# Tuning a minibinder against a TenpIN family toxin

The target is a *Fusobacterium* TenpIN family toxin from a type III toxin-antitoxin system, possibly just one domain of it: MSVRLFYILTAAFYSDHQDLKEIMKKQNRPYFMYQLIVNGIEFAIPLRSHIDHNDYFFIGYSPEGDKCGIDYSKAVIITDKNRYLESTTVKIRKSEYMMIVGKEHLIKKGFLKYIKKYVKAYKIVSQGKGSSAEQAVCQYSTLQNYHNELGI

The starting binder has 64 residues: MKKLKDNGYAIEKDGFLAEVYLEDGKYKVYQAYRPDEKLAEFKTLKEAEEYIEKIKDEFETVNE

Here is the predicted structure of the unmutated complex.
């Protein structure tokens, strides 16, 4: 039984969510969305080709030599699959596919670890204490939009 | 080949979709649905088309 790992988000997603912070702005980008349910909430995680931090699942290098991957720090919540997901066929490089196939559970595990990292950083920063690194984690993460959903 | 709104061209070869844009005198080639990643650039559109034909088999469909 085949399952879909990636989706393109609809124009409606971007128009309905203009006010969210740190959301990827360029449309027509694939989002990894296989079994990413956390506390009954479904997440989608974008594929990026110019990642300069460590909070992602690495899938290879771009032709220009930059790190590519599934960027946990730019994850979004999908509240309505029919409205926000397109079933557009997506292709990636064969080398990228080899990094993902059979490793979907590692992507989910890495995302759960990232959520914990964010929550820890936020608790420290909200008390006025965080280091520059912890402040940056909070500032540049899309999870800042989802504190209610995360129970924090 | 289909003209896009932003002075680009959409090119499909055997299910591989690419977009080519003329910027700074160069034809910059991107894969459709991969907006962050320039694949290559060329001085002519013909070279870009030949490149797309060459690379299309390096890509795999995910989630059919």
């Amino acid at each position: 039984m085949s399952v879909r790992l990636f989706y393109i988000l609809t124009a409606a997603f971007y128009s309905d969510h203009q006010d969210l912070k740190e959301i990827m702005k360029k449309q027509n980008r694939p989002y990894f969305m296989y079994q990413l349910i956390v506390n009954g909430i479904e997440f989608a995680i974008p594929l990026r080709s110019h990642i300069d931090h460590n909070d992602y699942f690495f899938i290879g290098y771009s032709p220009e030599g930059d790190k590519c991957g599934i960027d946990y720090s730019k994850a979004v919540i999908i509240t309505d699959k029919n409205r926000y997901l397109e079933s557009t066929t997506v292709k990636i490089r064969k080398s990228e596919y080899m990094m993902i196939v059979g490793k979907e559970h590692l992507i989910k595990k890495g995302f759960l670890k990232y959520i914990k990292k964010y929550v820890k950083a936020y608790k420290i920063v909200s008390q006025g204490k965080g280091s520059s690194a912890e402040q940056a984690v909070c500032q540049y993460s899309t999870l800042q939009n989802y504190h209610n959903e995360l129970g924090i | 080949m289909k003209k896009l709104k932003d002075n680009g061209y959409a090119i499909e070869k055997d299910g591989f979709l690419a977009e080519v844009y003329l910027e700074d005198g160069k034809y910059k080639v991107y894969q459709a649905y991969r907006p962050d990643e320039k694949l290559a650039e060329f001085k002519t559109l013909k070279e870009a088309e030949e490149y797309i034909e060459k690379i299309k088999d390096e890509f795999e469909t995910v989630n059919e």

The site has two neighbouring parts. Binder residues 57–62 run alongside target residues 90–94, pairing through backbone hydrogen bonds. The binder loop spanning 33–38 meets a largely polar surface that includes the target's Arg29, Ser49, Pro63, Arg93 and Glu96.

All structures and effects on binding here are predicted, not measured. Each mutant is made from, and ranked against, the best design so far, called the template.

## D36E+E64M

What happens when binder Asp36 lengthens and binder Glu64 becomes methionine? The mutant ranks worse. Asp36 had a salt bridge to target Arg29, while the terminal glutamate bonded to target Ser2 through its backbone. The new complex is too uncertain to show which substitution matters.

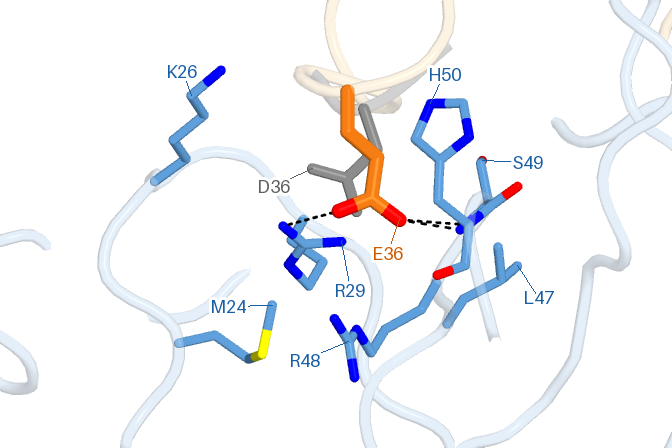
D36E near target Arg29, Ser49 and His50, with the old side chain gray, the new one orange and target residues blue. Each close-up shows one of several predicted models, with close polar atoms joined by dashes; a bond that most other predictions lack is treated as absent in the text.

## E37M

Can methionine stand in for binder Glu37? Yes, it ranks better, and E37M enters the template. Glutamate hydrogen-bonded to target Ser49 and paired with Arg93, but sat near the target's negative Glu96. Methionine rests against target Ser49, Ser62, Pro63 and Arg93, suggesting that packing without repulsion outweighs the lost polar bonds.

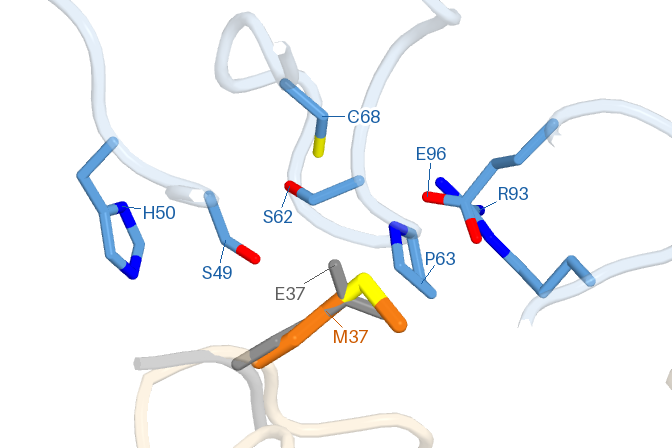
E37M among target Ser49, Pro63, Arg93 and Glu96.

## M37E+V62T

What if binder position 37 returns to glutamate while Val62 becomes threonine? This pair ranks far worse. The like charge beside target Glu96 is back. Thr62 adds a hydrogen bond to the target's Val90 backbone but stops packing against Val90 and Tyr97, so a hydroxyl may also suit this hydrophobic patch poorly.

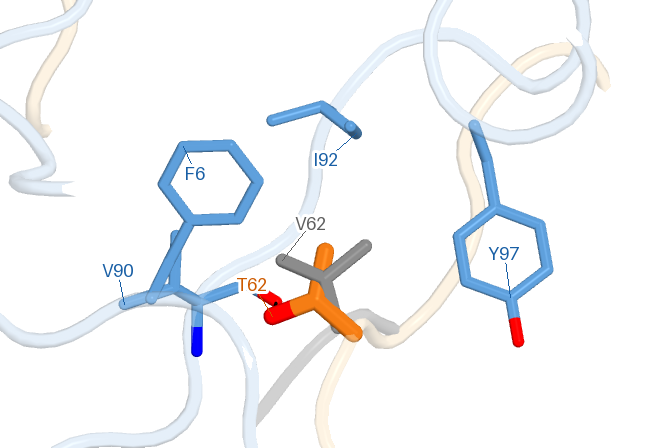
V62T beside target Phe6, Val90, Ile92 and Tyr97.

## Y9L+M37F

How does the binder fare with leucine at 9 and phenylalanine at 37? It ranks better, and both substitutions carry forward. Phe37 offers a broad ring to the same target residues that methionine touched, while position 9 makes no lasting contact. Elsewhere, binder Phe16 and Thr61 pick up target Lys91, and binder Asp36 loses its bridge to target Arg29. Neither substitution can be credited alone.

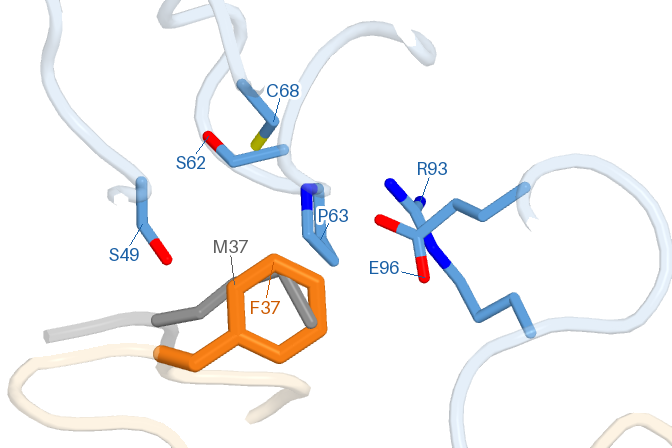
M37F among target Ser49, Ser62, Pro63 and Arg93.

## F59W+E60A

Does the binder's pairing strand benefit from tryptophan at 59 and alanine at 60? No, the mutant ranks worse. Both positions keep their target partners, including the backbone bond from 60 to Ile92. Binder Phe16 leaves target Lys91, but the contacts otherwise explain little.

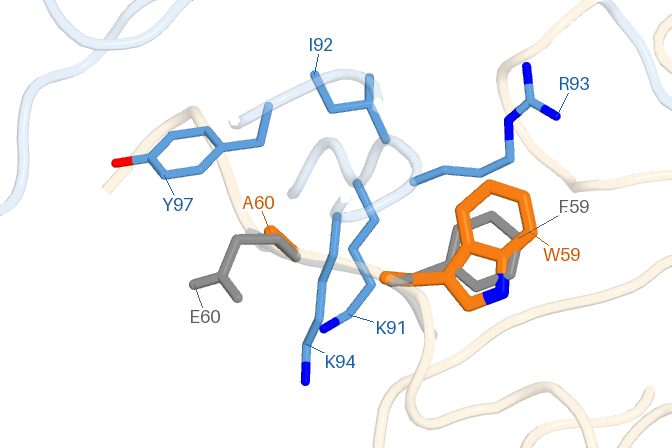
F59W+E60A along target Lys91, Arg93, Lys94 and Tyr97.

## F59W

What does tryptophan at 59 do alone? It ranks far worse, so Ala60 apparently softened the previous drop. Trp59 still lies against target Lys91, Ile92 and Arg93. However, binder Phe16 again loses its contact, and binder Asn63 gives up hydrogen bonds to target Arg4 and Val90. In this template, the larger ring may nudge the strand out of position.

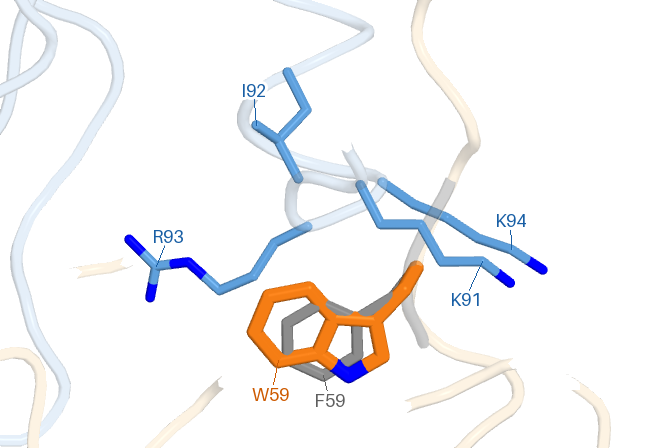
F59W beside target Lys91, Ile92 and Arg93.

## E12A+R34K

Can the binder take alanine for Glu12 and lysine for Arg34? The result ranks far worse, with no reliable placement on the target. Glu12 had no persistent contact, whereas Arg34 touched target Leu47 and formed a salt bridge with Glu96. Lysine keeps the charge but lacks arginine's flat, multiply bonding tip, one possible cause.

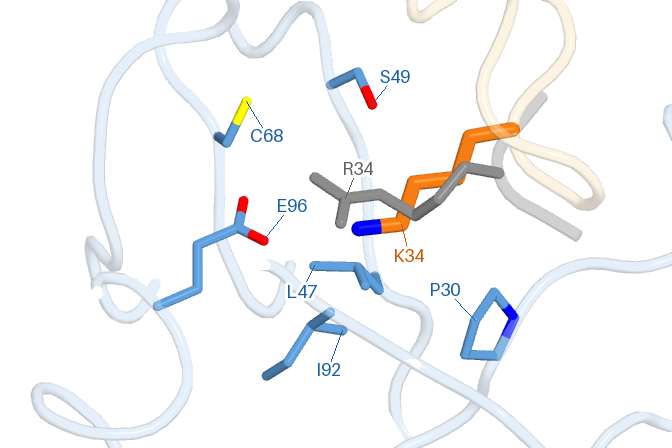
R34K, overlaid on the template's pose, near target Leu47 and Glu96.

## F37E+E60L

What comes of glutamate at binder position 37 with leucine at 60? The ranking is far worse. Leu60 preserves the contacts of Glu60. Glu37 recovers its bonds to target Ser49 and Arg93 but again approaches Glu96, which fits a preference for an uncharged side chain here.

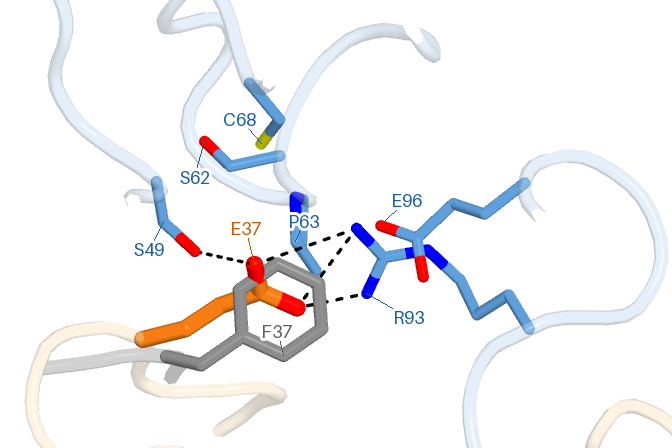
F37E among target Ser49, Arg93 and Glu96.

## R34K+P35E

How does the binder loop respond to lysine at 34 and glutamate at 35? This mutant ranks far worse, and its binding mode is unresolved. Pro35 had nestled against target Lys26, Asn28 and Arg29. Although glutamate could complement those positive charges, losing proline's rigidity or the binder's Arg34 may cost more.

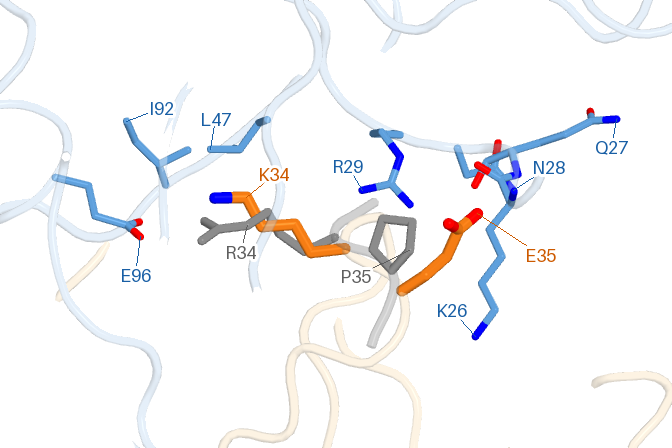
R34K+P35E, overlaid on the template's pose, near target Lys26, Arg29 and Glu96.

## R34H+F37Y

Will histidine at 34 and tyrosine at 37 suit the binder? Together they rank far worse, leaving no trustworthy complex to inspect. Histidine is shorter than arginine and mostly neutral, so it probably cannot keep the bridge to target Glu96. The effect of tyrosine's hydroxyl cannot be separated out.

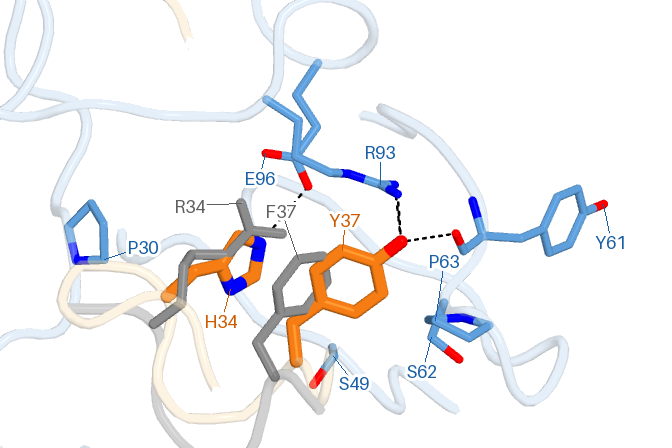
R34H+F37Y near target Ser49, Pro63, Arg93 and Glu96.

## L39N

Does it matter if binder Leu39 becomes asparagine? It does: the mutant ranks far worse. Leucine only grazed target Pro63, and asparagine has no stable contact, which hardly explains so large a drop. Perhaps leucine supports the binder's own fold beside the loop.

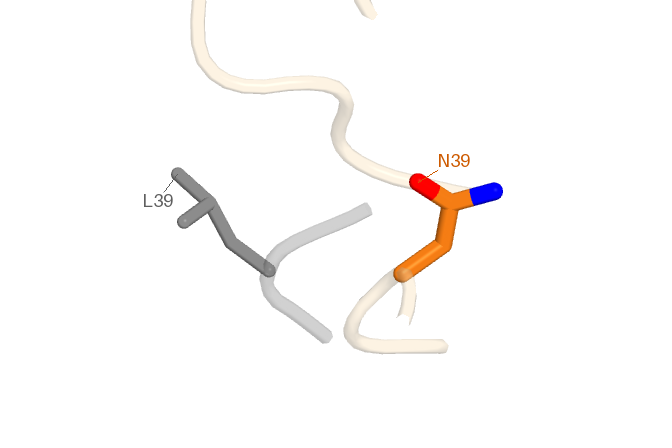
L39N, with the template overlaid on the new pose and no target residue near enough to draw.

## Q31S+F59W

What if serine replaces binder Gln31 while tryptophan replaces Phe59? The combination ranks better and becomes the template. Ser31 drops glutamine's hydrogen bond to the target's Lys91 backbone, and Trp59 keeps phenylalanine's partners. The binder loop adjusts, with Ala32, Tyr33 and Arg34 gaining contacts to target Asn28, Lys91 and Ser49, respectively. Since F59W alone ranked far worse, Ser31 makes the difference, possibly by leaving room for the larger ring.

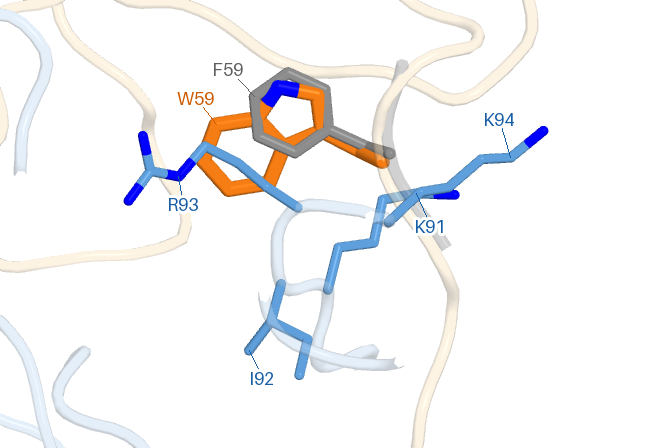
F59W near target Lys91, Ile92, Arg93 and Lys94.

## W59F

With Ser31 in place, can binder position 59 return to phenylalanine? The reversal ranks far worse, and the binder has no dependable position. Serine therefore offers no gain alone. The two positions appear coupled, with glutamine suiting phenylalanine and serine suiting tryptophan.

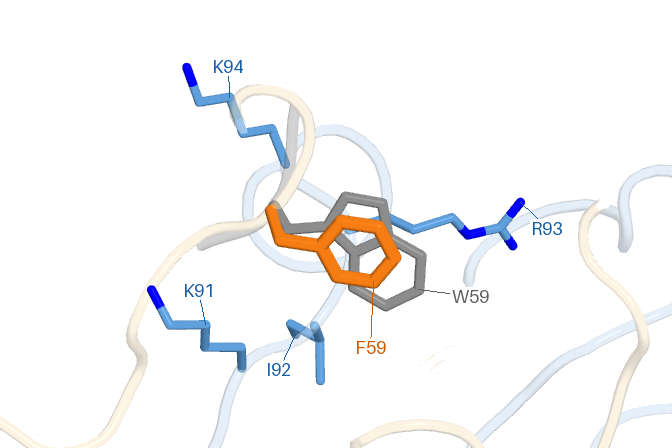
W59F beside target Lys91, Ile92 and Arg93.

## P35S+T61Y

What follows from serine at binder position 35 and tyrosine at 61? The mutant ranks far worse. Serine may loosen the loop where proline met target Lys26, Asn28 and Arg29, and tyrosine may forfeit threonine's hydrogen bond to target Lys91. The modelled complex is too uncertain to check either idea.

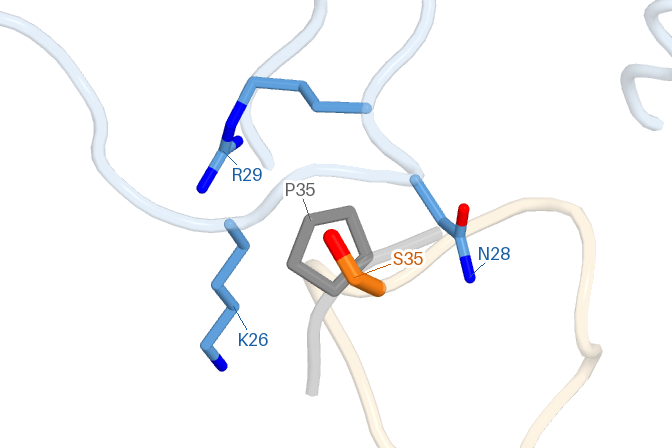
P35S beside target Lys26, Asn28 and Arg29.

## R34N

Can asparagine do the work of binder Arg34? No, this single substitution ranks far worse. Arginine packed against target Pro30 and Leu47, bonded to Ser49 and bridged to Glu96. Asparagine only brushes Leu47 and Glu96. New bonds from binder Pro35 and Asp36 apparently cannot make up for the lost reach and charge.

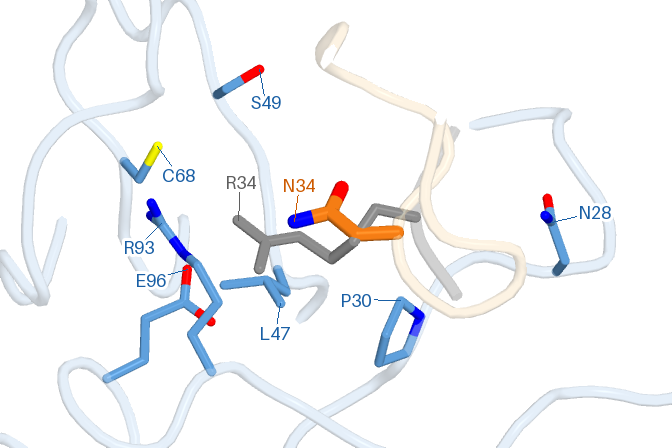
R34N among target Pro30, Leu47, Ser49 and Glu96.

## K38T+V62L

How do threonine at 38 and leucine at 62 affect the binder? They leave it ranking worse. Thr38 loses lysine's salt bridge to target Glu64. Leu62 stays hydrophobic but no longer packs against target Val90 or bonds to Leu5, and binder Asn63 sheds hydrogen bonds too. Either substitution could be responsible.

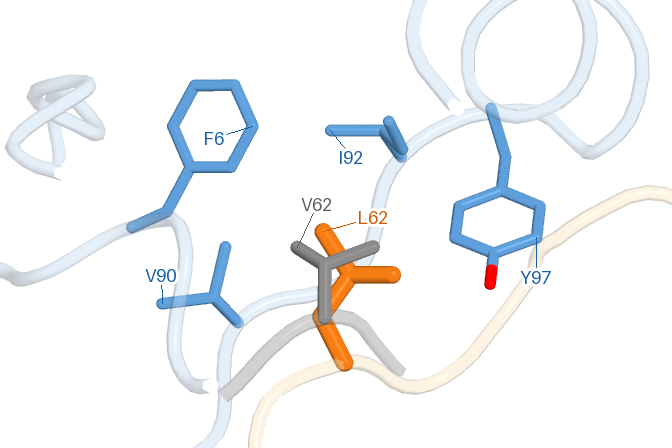
V62L beside target Phe6, Val90, Ile92 and Tyr97.

## E60Q+N63D

What if a negative charge moves from binder position 60 to 63? The ranking is about the same, and the template stays. Gln60 keeps glutamate's contacts. Asp63 trades hydrogen bonds with target Arg4, Thr88 and Val90 for a salt bridge to Arg4, seemingly an even exchange.

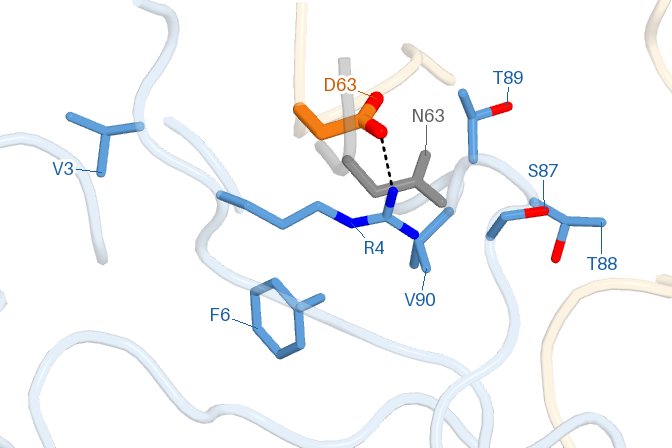
N63D near target Arg4, Thr88 and Val90.

## What the target asks of a binder

The best design carries Y9L+Q31S+E37F+F59W and ranks far better than the start, with a confidently predicted interface: MKKLKDNGLAIEKDGFLAEVYLEDGKYKVYSAYRPDFKLAEFKTLKEAEEYIEKIKDEWETVNE

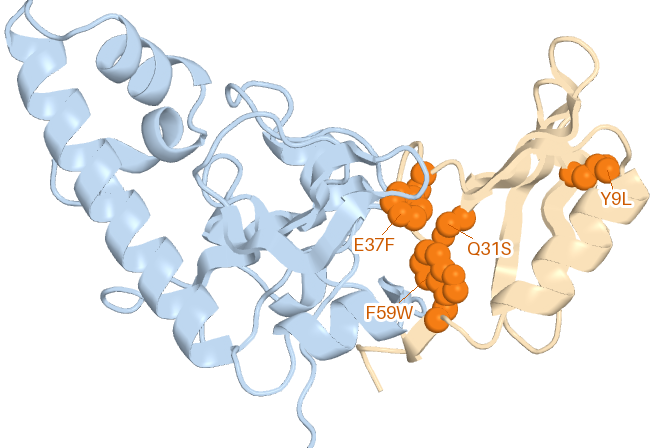
The whole complex, with the target pale blue, the binder pale orange and side chains that differ from the start as orange spheres.

In the binder loop, the predictions favor arginine at 34, reaching target Glu96, and a hydrophobic side chain such as phenylalanine at 37, against target Pro63 and Arg93. They also favor keeping binder Pro35 and Lys38, although these change only alongside other substitutions.

Along the binder strand, backbone bonds from 58, 60 and 62 carry the predicted pairing. Tryptophan is favored at 59 when serine occupies 31, and valine at 62 appears to fit the target's hydrophobic patch around Phe6 and Tyr97. Binder positions 60 and 63 seem more tolerant.

The predictions argue against replacing binder Arg34, putting glutamate at 37, exchanging Leu39 for polar asparagine, or separating Ser31 from Trp59.